Researcher: The target is a bacterial PIN domain-containing protein: MNKLRIILDTNILISGLLLSSSRVGEVFDIVTQNHILLISENTFTEFYLTITKRKFDKYLSFEKRIQFLGQLKAKALLINVIEIIDICRDSKDNKFLELAVSGKADFIVTGDNDLLVLNPFRDIEIITVSDFLNRFT

The starting minibinder is: MEEFIRIALKILKKMIMEYMAMSQLHVGLRKKYKETGDKKVLRKIKKLEKIMGKASYEYQKVEEIYEELVQ

Modelled complex:
Amino acid sequence: MNKLRIILDTNILISGLLLSSSRVGEVFDIVTQNHILLISENTFTEFYLTITKRKFDKYLSFEKRIQFLGQLKAKALLINVIEIIDICRDSKDNKFLELAVSGKADFIVTGDNDLLVLNPFRDIEIITVSDFLNRFT
Amino acid sequence: MEEFIRIALKILKKMIMEYMAMSQLHVGLRKKYKETGDKKVLRKIKKLEKIMGKASYEYQKVEEIYEELVQ
């Protein structure tokens, strides 16, 4: 079975952590167990700045969130981003396109309409959680 | 102001990396205690948990400064 190169946006990663029995948690499990999860310095920075916010204290302890962060860093493939992309209205979303191009991603999994409207971006598919699960389960 | 934001971000990254290292040590010590029942190991775990609690508090304070700077 060919391993795919897959990007999960920040909200998908957070939901996978906090809602482990959800369909989003299923995507995280499939990608990390059967495929290659891609990250960049910028996407990993966005993730840890987000998951360490105090609003998550009531869902999961800081220690457990950092344990997840460490597991993610160990499982994911860190890509050195070499191409600048500036086409999203929200400039923070361009980092996922940059990662996808430099990392030769097959898929970006996201719920963000600013990214979804770009599908397909070059040879990269940008799809929802539901679309991913329909294809890979 | 952008320079101060960049410095604050560097501090947060270092603090997170340090906390992750402490978390790895904590996991190792808990495994050793489960395997041995050694009360000396348990005391080290308790000391580390106090250090980690202080570190997470300090992180939250620097993160607040960072948020104020980027606004």
């Amino acid at each position: 079975m060919n391993k795919l190169r897959i990007i999960l946006d920040t909200n998908i990663l957070i939901s996978g952590l906090l809602l482990s029995s959800s369909r989003v948690g299923e995507v995280f499990d499939i990608v990390t167990q059967n495929h290659i999860l891609l990250i960049s310095e910028n996407t990993f920075t966005e993730f840890y700045l987000t998951i360490t916010k105090r609003k998550f204290d009531k869902y999961l302890s800081f220690e457990k969130r950092i344990q997840f962060l460490g597991q993610l860093k160990a499982k994911a493939l860190l890509i050195n981003v070499i191409e600048i992309i500036d086409i999203c209205r929200d400039s923070k979303d361009n980092k996922f396109l940059e990662l996808a191009v430099s990392g030769k991603a097959d898929f970006i999994v996201t719920g963000d309409n600013d990214l979804l409207v770009l599908n397909p971006f070059r040879d990269i598919e940008i799809i929802t959680v539901s679309d991913f699960l329909n294809r890979f389960t | 102001m952008e320079e101060f934001i960049r410095i604050a971000l560097k501090i947060l990254k270092k603090m997170i990396m340090e906390y992750m290292a402490m978390s790895q040590l904590h996991v190792g010590l808990r495994k050793k205690y489960k395997e041995t029942g050694d009360k000396k190991v348990l005391r080290k775990i308790k000391k580390l948990e106090k250090i980690m609690g202080k570190a997470s508090y300090e992180y939250q304070k620097v993160e607040e400064i960072y948020e104020e700077l980027v606004q």

Modeller: Every structure and every effect on binding here comes from a computational prediction, not a measurement.

Researcher: What does S56E do? The binder's Ser56, in helix 2, rests against the target's Phe62.

Modeller: It is predicted to strengthen binding, and this mutant becomes the template. Glutamate touches the same ring. Its longer chain may cover it better, though the contacts don't settle the reason.

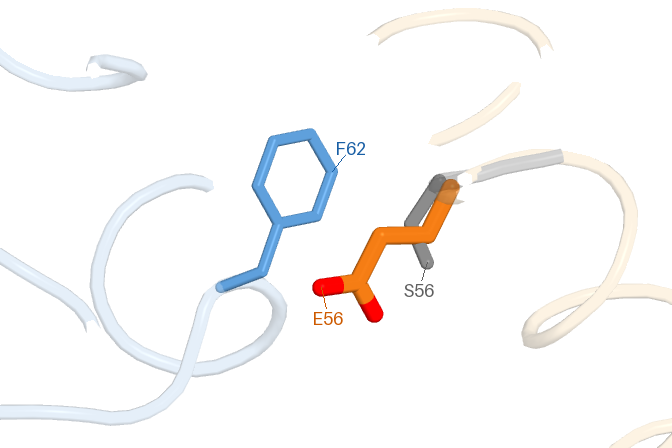
S56E beside target Phe62, with the old side chain gray, the new one orange and target residues blue. Throughout, dashed lines are the polar contacts of just the one model drawn; the text counts only contacts that most of the models share.

Researcher: And K13R with I16L, in helix 1? Lys13 forms a salt bridge with target Glu41 and touches Tyr48, while Ile16 meets target Tyr48 and Thr52.

Modeller: Predicted affinity is higher, so both join the template. Leu16 reaches target Tyr48, Ile66 and Leu69, while Arg13 sits near the like charge of target Lys73. A better hydrophobic fit is plausible, but neither mutation can be credited alone.

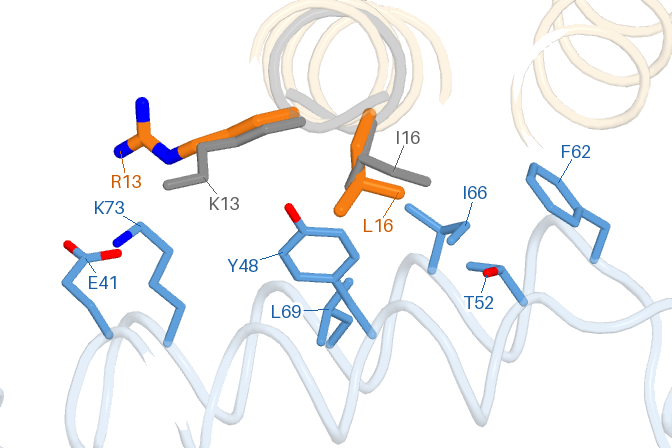
K13R and I16L among target Glu41, Tyr48, Ile66, Leu69 and Lys73.

Researcher: What about L16S with Y66F? Leu16 has those three partners, and the binder's Tyr66, in helix 2, leans on target Leu49.

Modeller: The predicted loss is large, with no reliable placement of the binder. Small, polar serine probably leaves the hydrophobic patch uncovered, although Y66F may contribute.

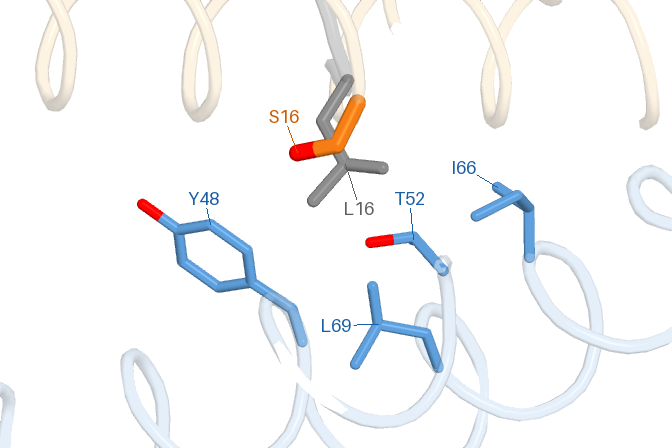
L16S overlaid on the template's pose, with target Tyr48, Thr52, Ile66 and Leu69.

Researcher: Take L12R with Y19F, in helix 1. Leu12 only grazes target Leu49, and Tyr19 lies against target Phe62, Glu63 and Ile66.

Modeller: This mutant is predicted to bind far worse, and its position on the target is uncertain. The cause could be a new charge near nonpolar surface, the missing hydroxyl, or both.

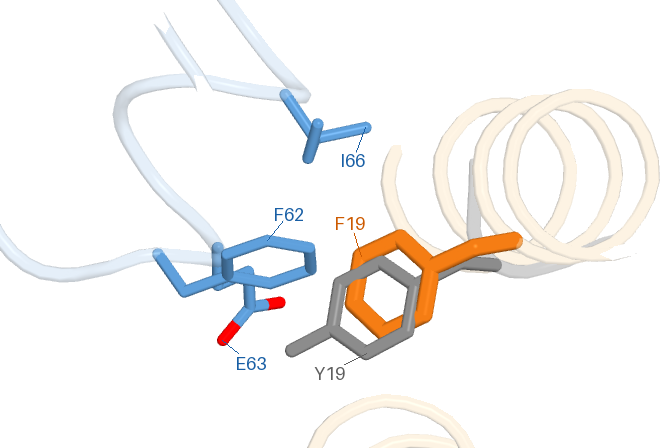
Y19F with target Phe62, Glu63 and Ile66.

Researcher: How does L16V fare, where leucine spans target Tyr48, Ile66 and Leu69?

Modeller: Predicted affinity is about the same, and the template keeps leucine. Valine touches only Tyr48, and binder Ser23 loses a hydrogen bond to target Gln67. A smaller side chain seems acceptable if it stays hydrophobic.

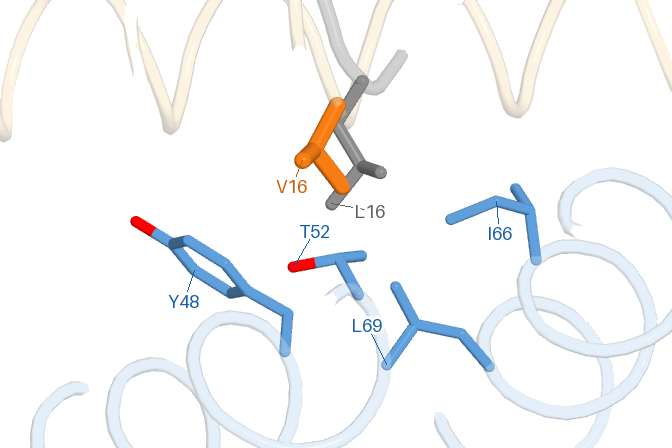
L16V with target Tyr48, Thr52, Ile66 and Leu69.

Researcher: And M20Q with Y59E? Met20, in helix 1, covers target Ile66, Leu69 and Gly70. Tyr59, in helix 2, sits against target Thr52 and Phe62, hydrogen-bonding to the threonine.

Modeller: Together they are predicted to destabilize the complex greatly, leaving no dependable bound arrangement. Both put polar groups on largely nonpolar surface, a likely cost that can't be divided between them.

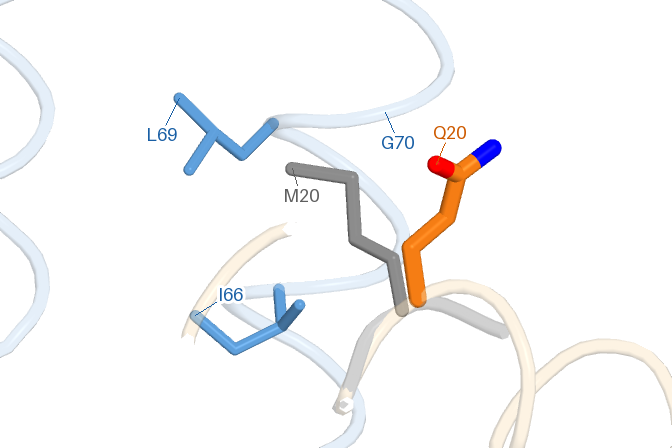
M20Q overlaid on the template's pose, with target Ile66, Leu69 and Gly70.

Researcher: What happens with Y19K, replacing the ring that meets target Phe62, Glu63 and Ile66?

Modeller: Predicted affinity is much lower, and no trustworthy complex emerges. Lysine could in principle pair with that glutamate, but a charge beside the two hydrophobic residues may cost more.

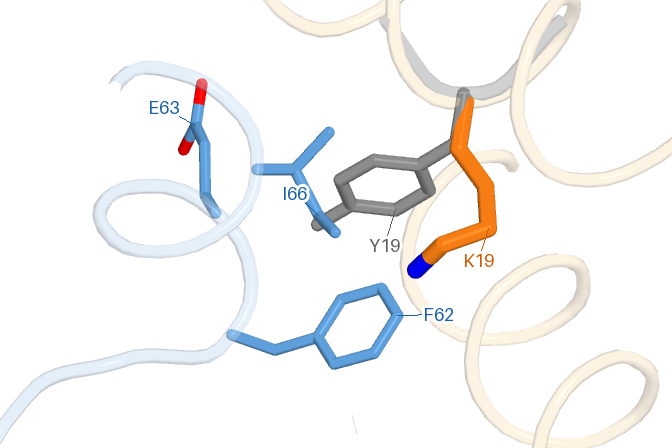
Y19K overlaid on the template's pose, with target Phe62, Glu63 and Ile66.

Researcher: And Y59L, at the tyrosine touching target Thr52 and Phe62?

Modeller: It is predicted to weaken binding sharply. Leucine still meets Phe62 but loses both the packing and the hydrogen bond with Thr52. The binder's Glu63 takes those up, apparently without making up for tyrosine's ring and hydroxyl.

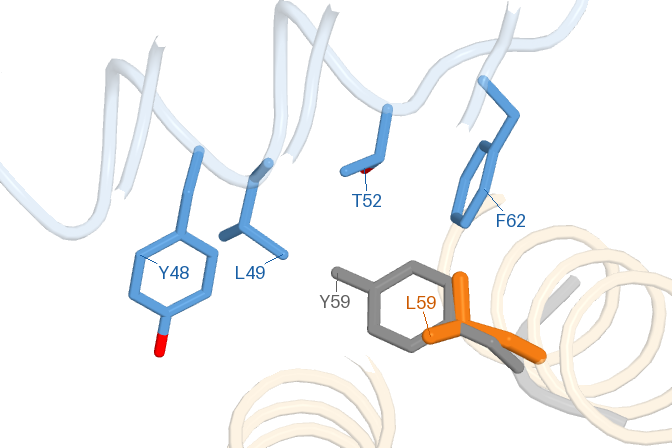
Y59L with target Tyr48, Leu49, Thr52 and Phe62.

Researcher: What of L9E? Leu9, early in helix 1, contacts target Leu49.

Modeller: Predicted binding hardly changes, and Leu9 stays. Glutamate also contacts Leu49, perhaps through its methylene groups while its charge remains in water.

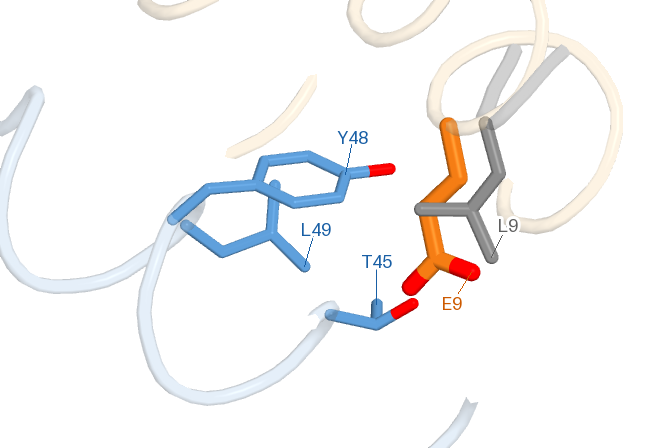
L9E with target Thr45, Tyr48 and Leu49.

Researcher: How about E56L? The binder's Glu56 touches target Phe62 and lies near the negative charge of target Asp57.

Modeller: That brings a large predicted loss. Leucine keeps the Phe62 contact, but binder Tyr19 parts from target Glu63, and binder Ser23 loses its bond to target Gln67. The binder may shift enough to outweigh any relief of repulsion, though the local contacts don't show why.

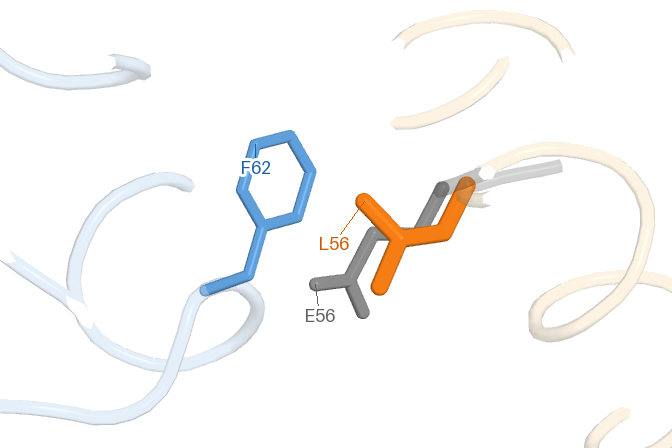
E56L beside target Phe62.

Researcher: And E67Y? Glu67, near the end of helix 2, makes a salt bridge with target Lys53.

Modeller: The complex is predicted to be about as stable, so the template stands. Tyrosine lies along Lys53 and hydrogen-bonds to the backbone of target Leu49, while binder Glu63 gains packing and a hydrogen bond with target Thr52. These may offset the lost salt bridge.

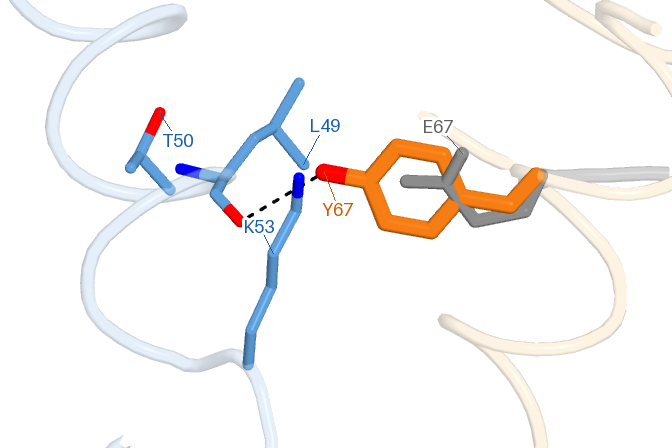
E67Y with target Leu49, Thr50 and Lys53.

Researcher: Consider L9N with M52Y. Leu9 touches target Leu49, and Met52, in helix 2, touches target Glu63.

Modeller: The pair is predicted to bind much worse. Asn9 trades Leu49 for a hydrogen bond to target Tyr48. Tyr52 touches and hydrogen-bonds to target Glu63, which loses contact with binder Tyr19. The new bonds may not repay the lost packing, but neither mutation is isolated.

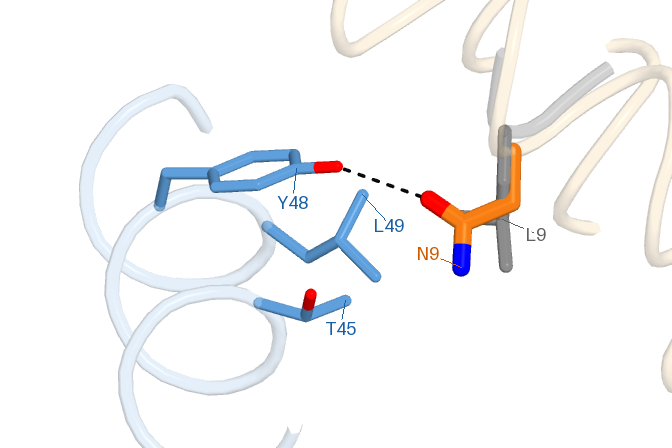
L9N with target Thr45, Tyr48 and Leu49.

Researcher: What does L16Q do, at the leucine facing target Tyr48, Ile66 and Leu69?

Modeller: It is predicted to destabilize the complex severely, and the binder can't be placed with confidence. Since valine is tolerated, the likely problem is burying a polar amide in a hydrophobic patch.

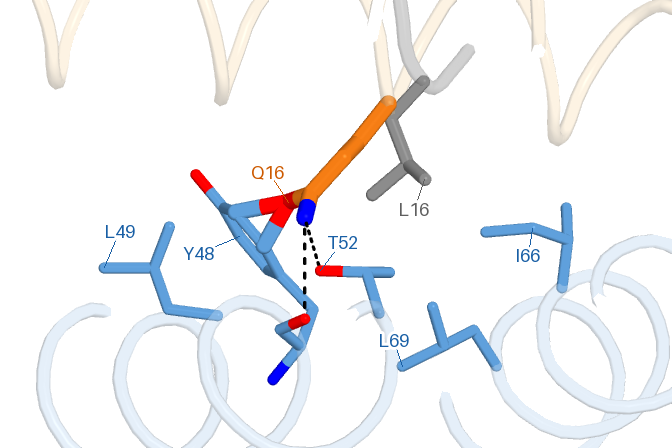
L16Q with target Tyr48, Leu49, Thr52, Ile66 and Leu69.

Researcher: And Y19N with Q60S? Tyr19 meets target Phe62, Glu63 and Ile66, while Gln60, in helix 2, rests on target Arg54.

Modeller: Predicted affinity is roughly level, and neither is kept. Asn19 touches target Ile66, and Ser60 hydrogen-bonds to Arg54. Binder Leu16 exchanges target Ile66 and Leu69 for Phe44, and binder Met20 reaches target Lys73. Binder Ser23 loses its bond to target Gln67, and binder Lys61 nears the like-charged Arg54. This rearrangement may compensate for the missing ring.

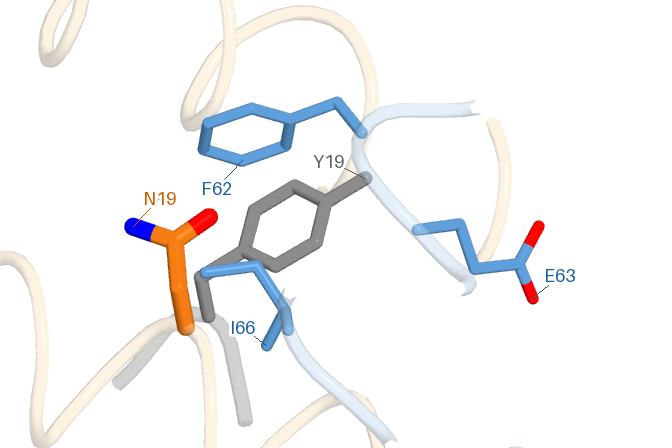
Y19N with target Phe62, Glu63 and Ile66.

Researcher: What about E63L? The binder's Glu63, in helix 2, just brushes target Leu49, Thr52 and Lys53.

Modeller: There is a predicted gain, and the mutation enters the template. Leucine settles against Lys53, and binder Gln60 gains a hydrogen bond to the backbone of Thr52. A nonpolar side chain probably suits the lysine's hydrocarbon stem.

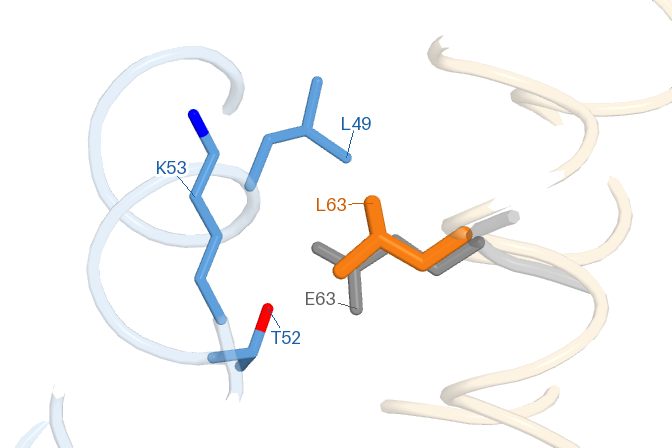
E63L with target Leu49, Thr52 and Lys53.

Researcher: And E67P, at the glutamate paired with target Lys53?

Modeller: It is predicted to weaken binding greatly, with no convincing bound structure. Tyrosine gives up that salt bridge at little predicted cost, so proline's disruption of the helix is the likelier cause.

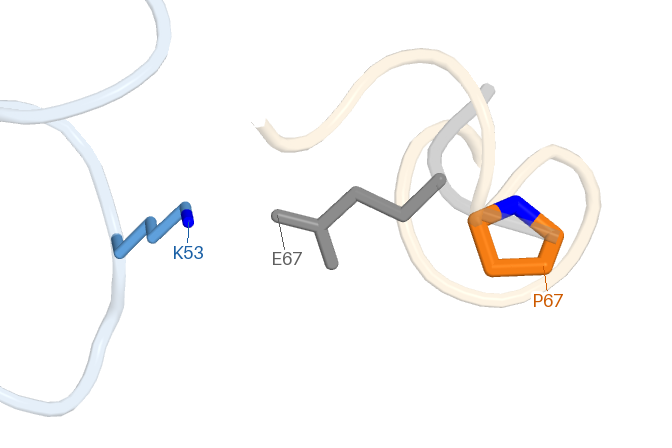
E67P overlaid on the template's pose, beside target Lys53.

Researcher: How does L63F compare, given that Leu63 lies against target Lys53?

Modeller: It is predicted to bind about equally well, and leucine remains. Phenylalanine touches target Leu49 as well as Lys53, but binder Glu67 loses its salt bridge. The two effects may cancel.

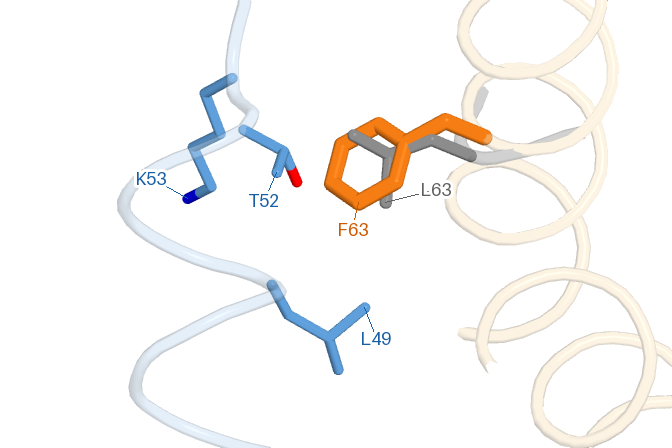
L63F with target Leu49, Thr52 and Lys53.

Researcher: And Y59I, where tyrosine contacts target Phe62 and hydrogen-bonds to target Thr52?

Modeller: Predicted affinity is far lower. Isoleucine retains only Phe62. Binder Leu16 and Leu63 now touch Thr52, and binder Leu12 meets target Tyr48, but Leu16 leaves target Leu69 and binder Glu67 loses its salt bridge. As with Y59L, an aliphatic side chain seems unable to replace tyrosine's reach and hydrogen bond.

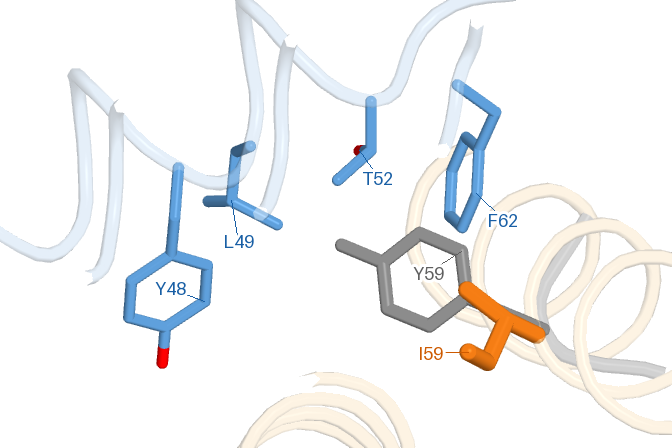
Y59I with target Tyr48, Leu49, Thr52 and Phe62.

Researcher: Which design is best overall?

Modeller: The template carrying K13R, I16L, S56E and E63L, which is predicted to bind far better than the start: MEEFIRIALKILRKMLMEYMAMSQLHVGLRKKYKETGDKKVLRKIKKLEKIMGKAEYEYQKVLEIYEELVQ

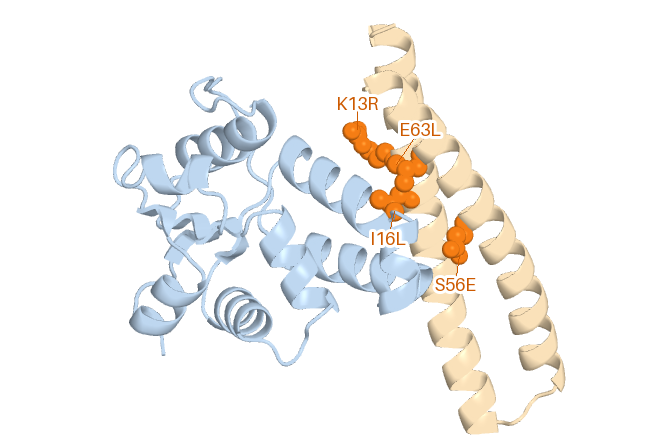
The final complex, with the target pale blue, the binder pale orange and side chains that differ from the start as orange spheres.

Researcher: What does this target want from a binder?

Modeller: The predictions favor hydrophobic cover for the target's Tyr48, Phe62, Ile66 and Leu69, supplied from helix 1 by Leu16, Tyr19 and Met20. Position 16 does best with a nonpolar side chain, while Tyr19 can give way to asparagine, at least alongside Q60S. On helix 2, they favor tyrosine at 59 to span target Thr52 and Phe62, glutamate at 56, and leucine or phenylalanine at 63 against target Lys53.

Polar contacts surround that core in the confidently modelled final complex. Binder Arg13 now pairs with target Glu41, binder Ser23 and His26 hydrogen-bond to target Glu63, and binder Glu67 pairs with target Lys53. The binder's edges allow some freedom, accepting glutamate at 9 or tyrosine at 67.

The predictions argue against polar residues at binder position 16, lysine at 19, leucine at 56, aliphatic replacements at 59 and proline at 67.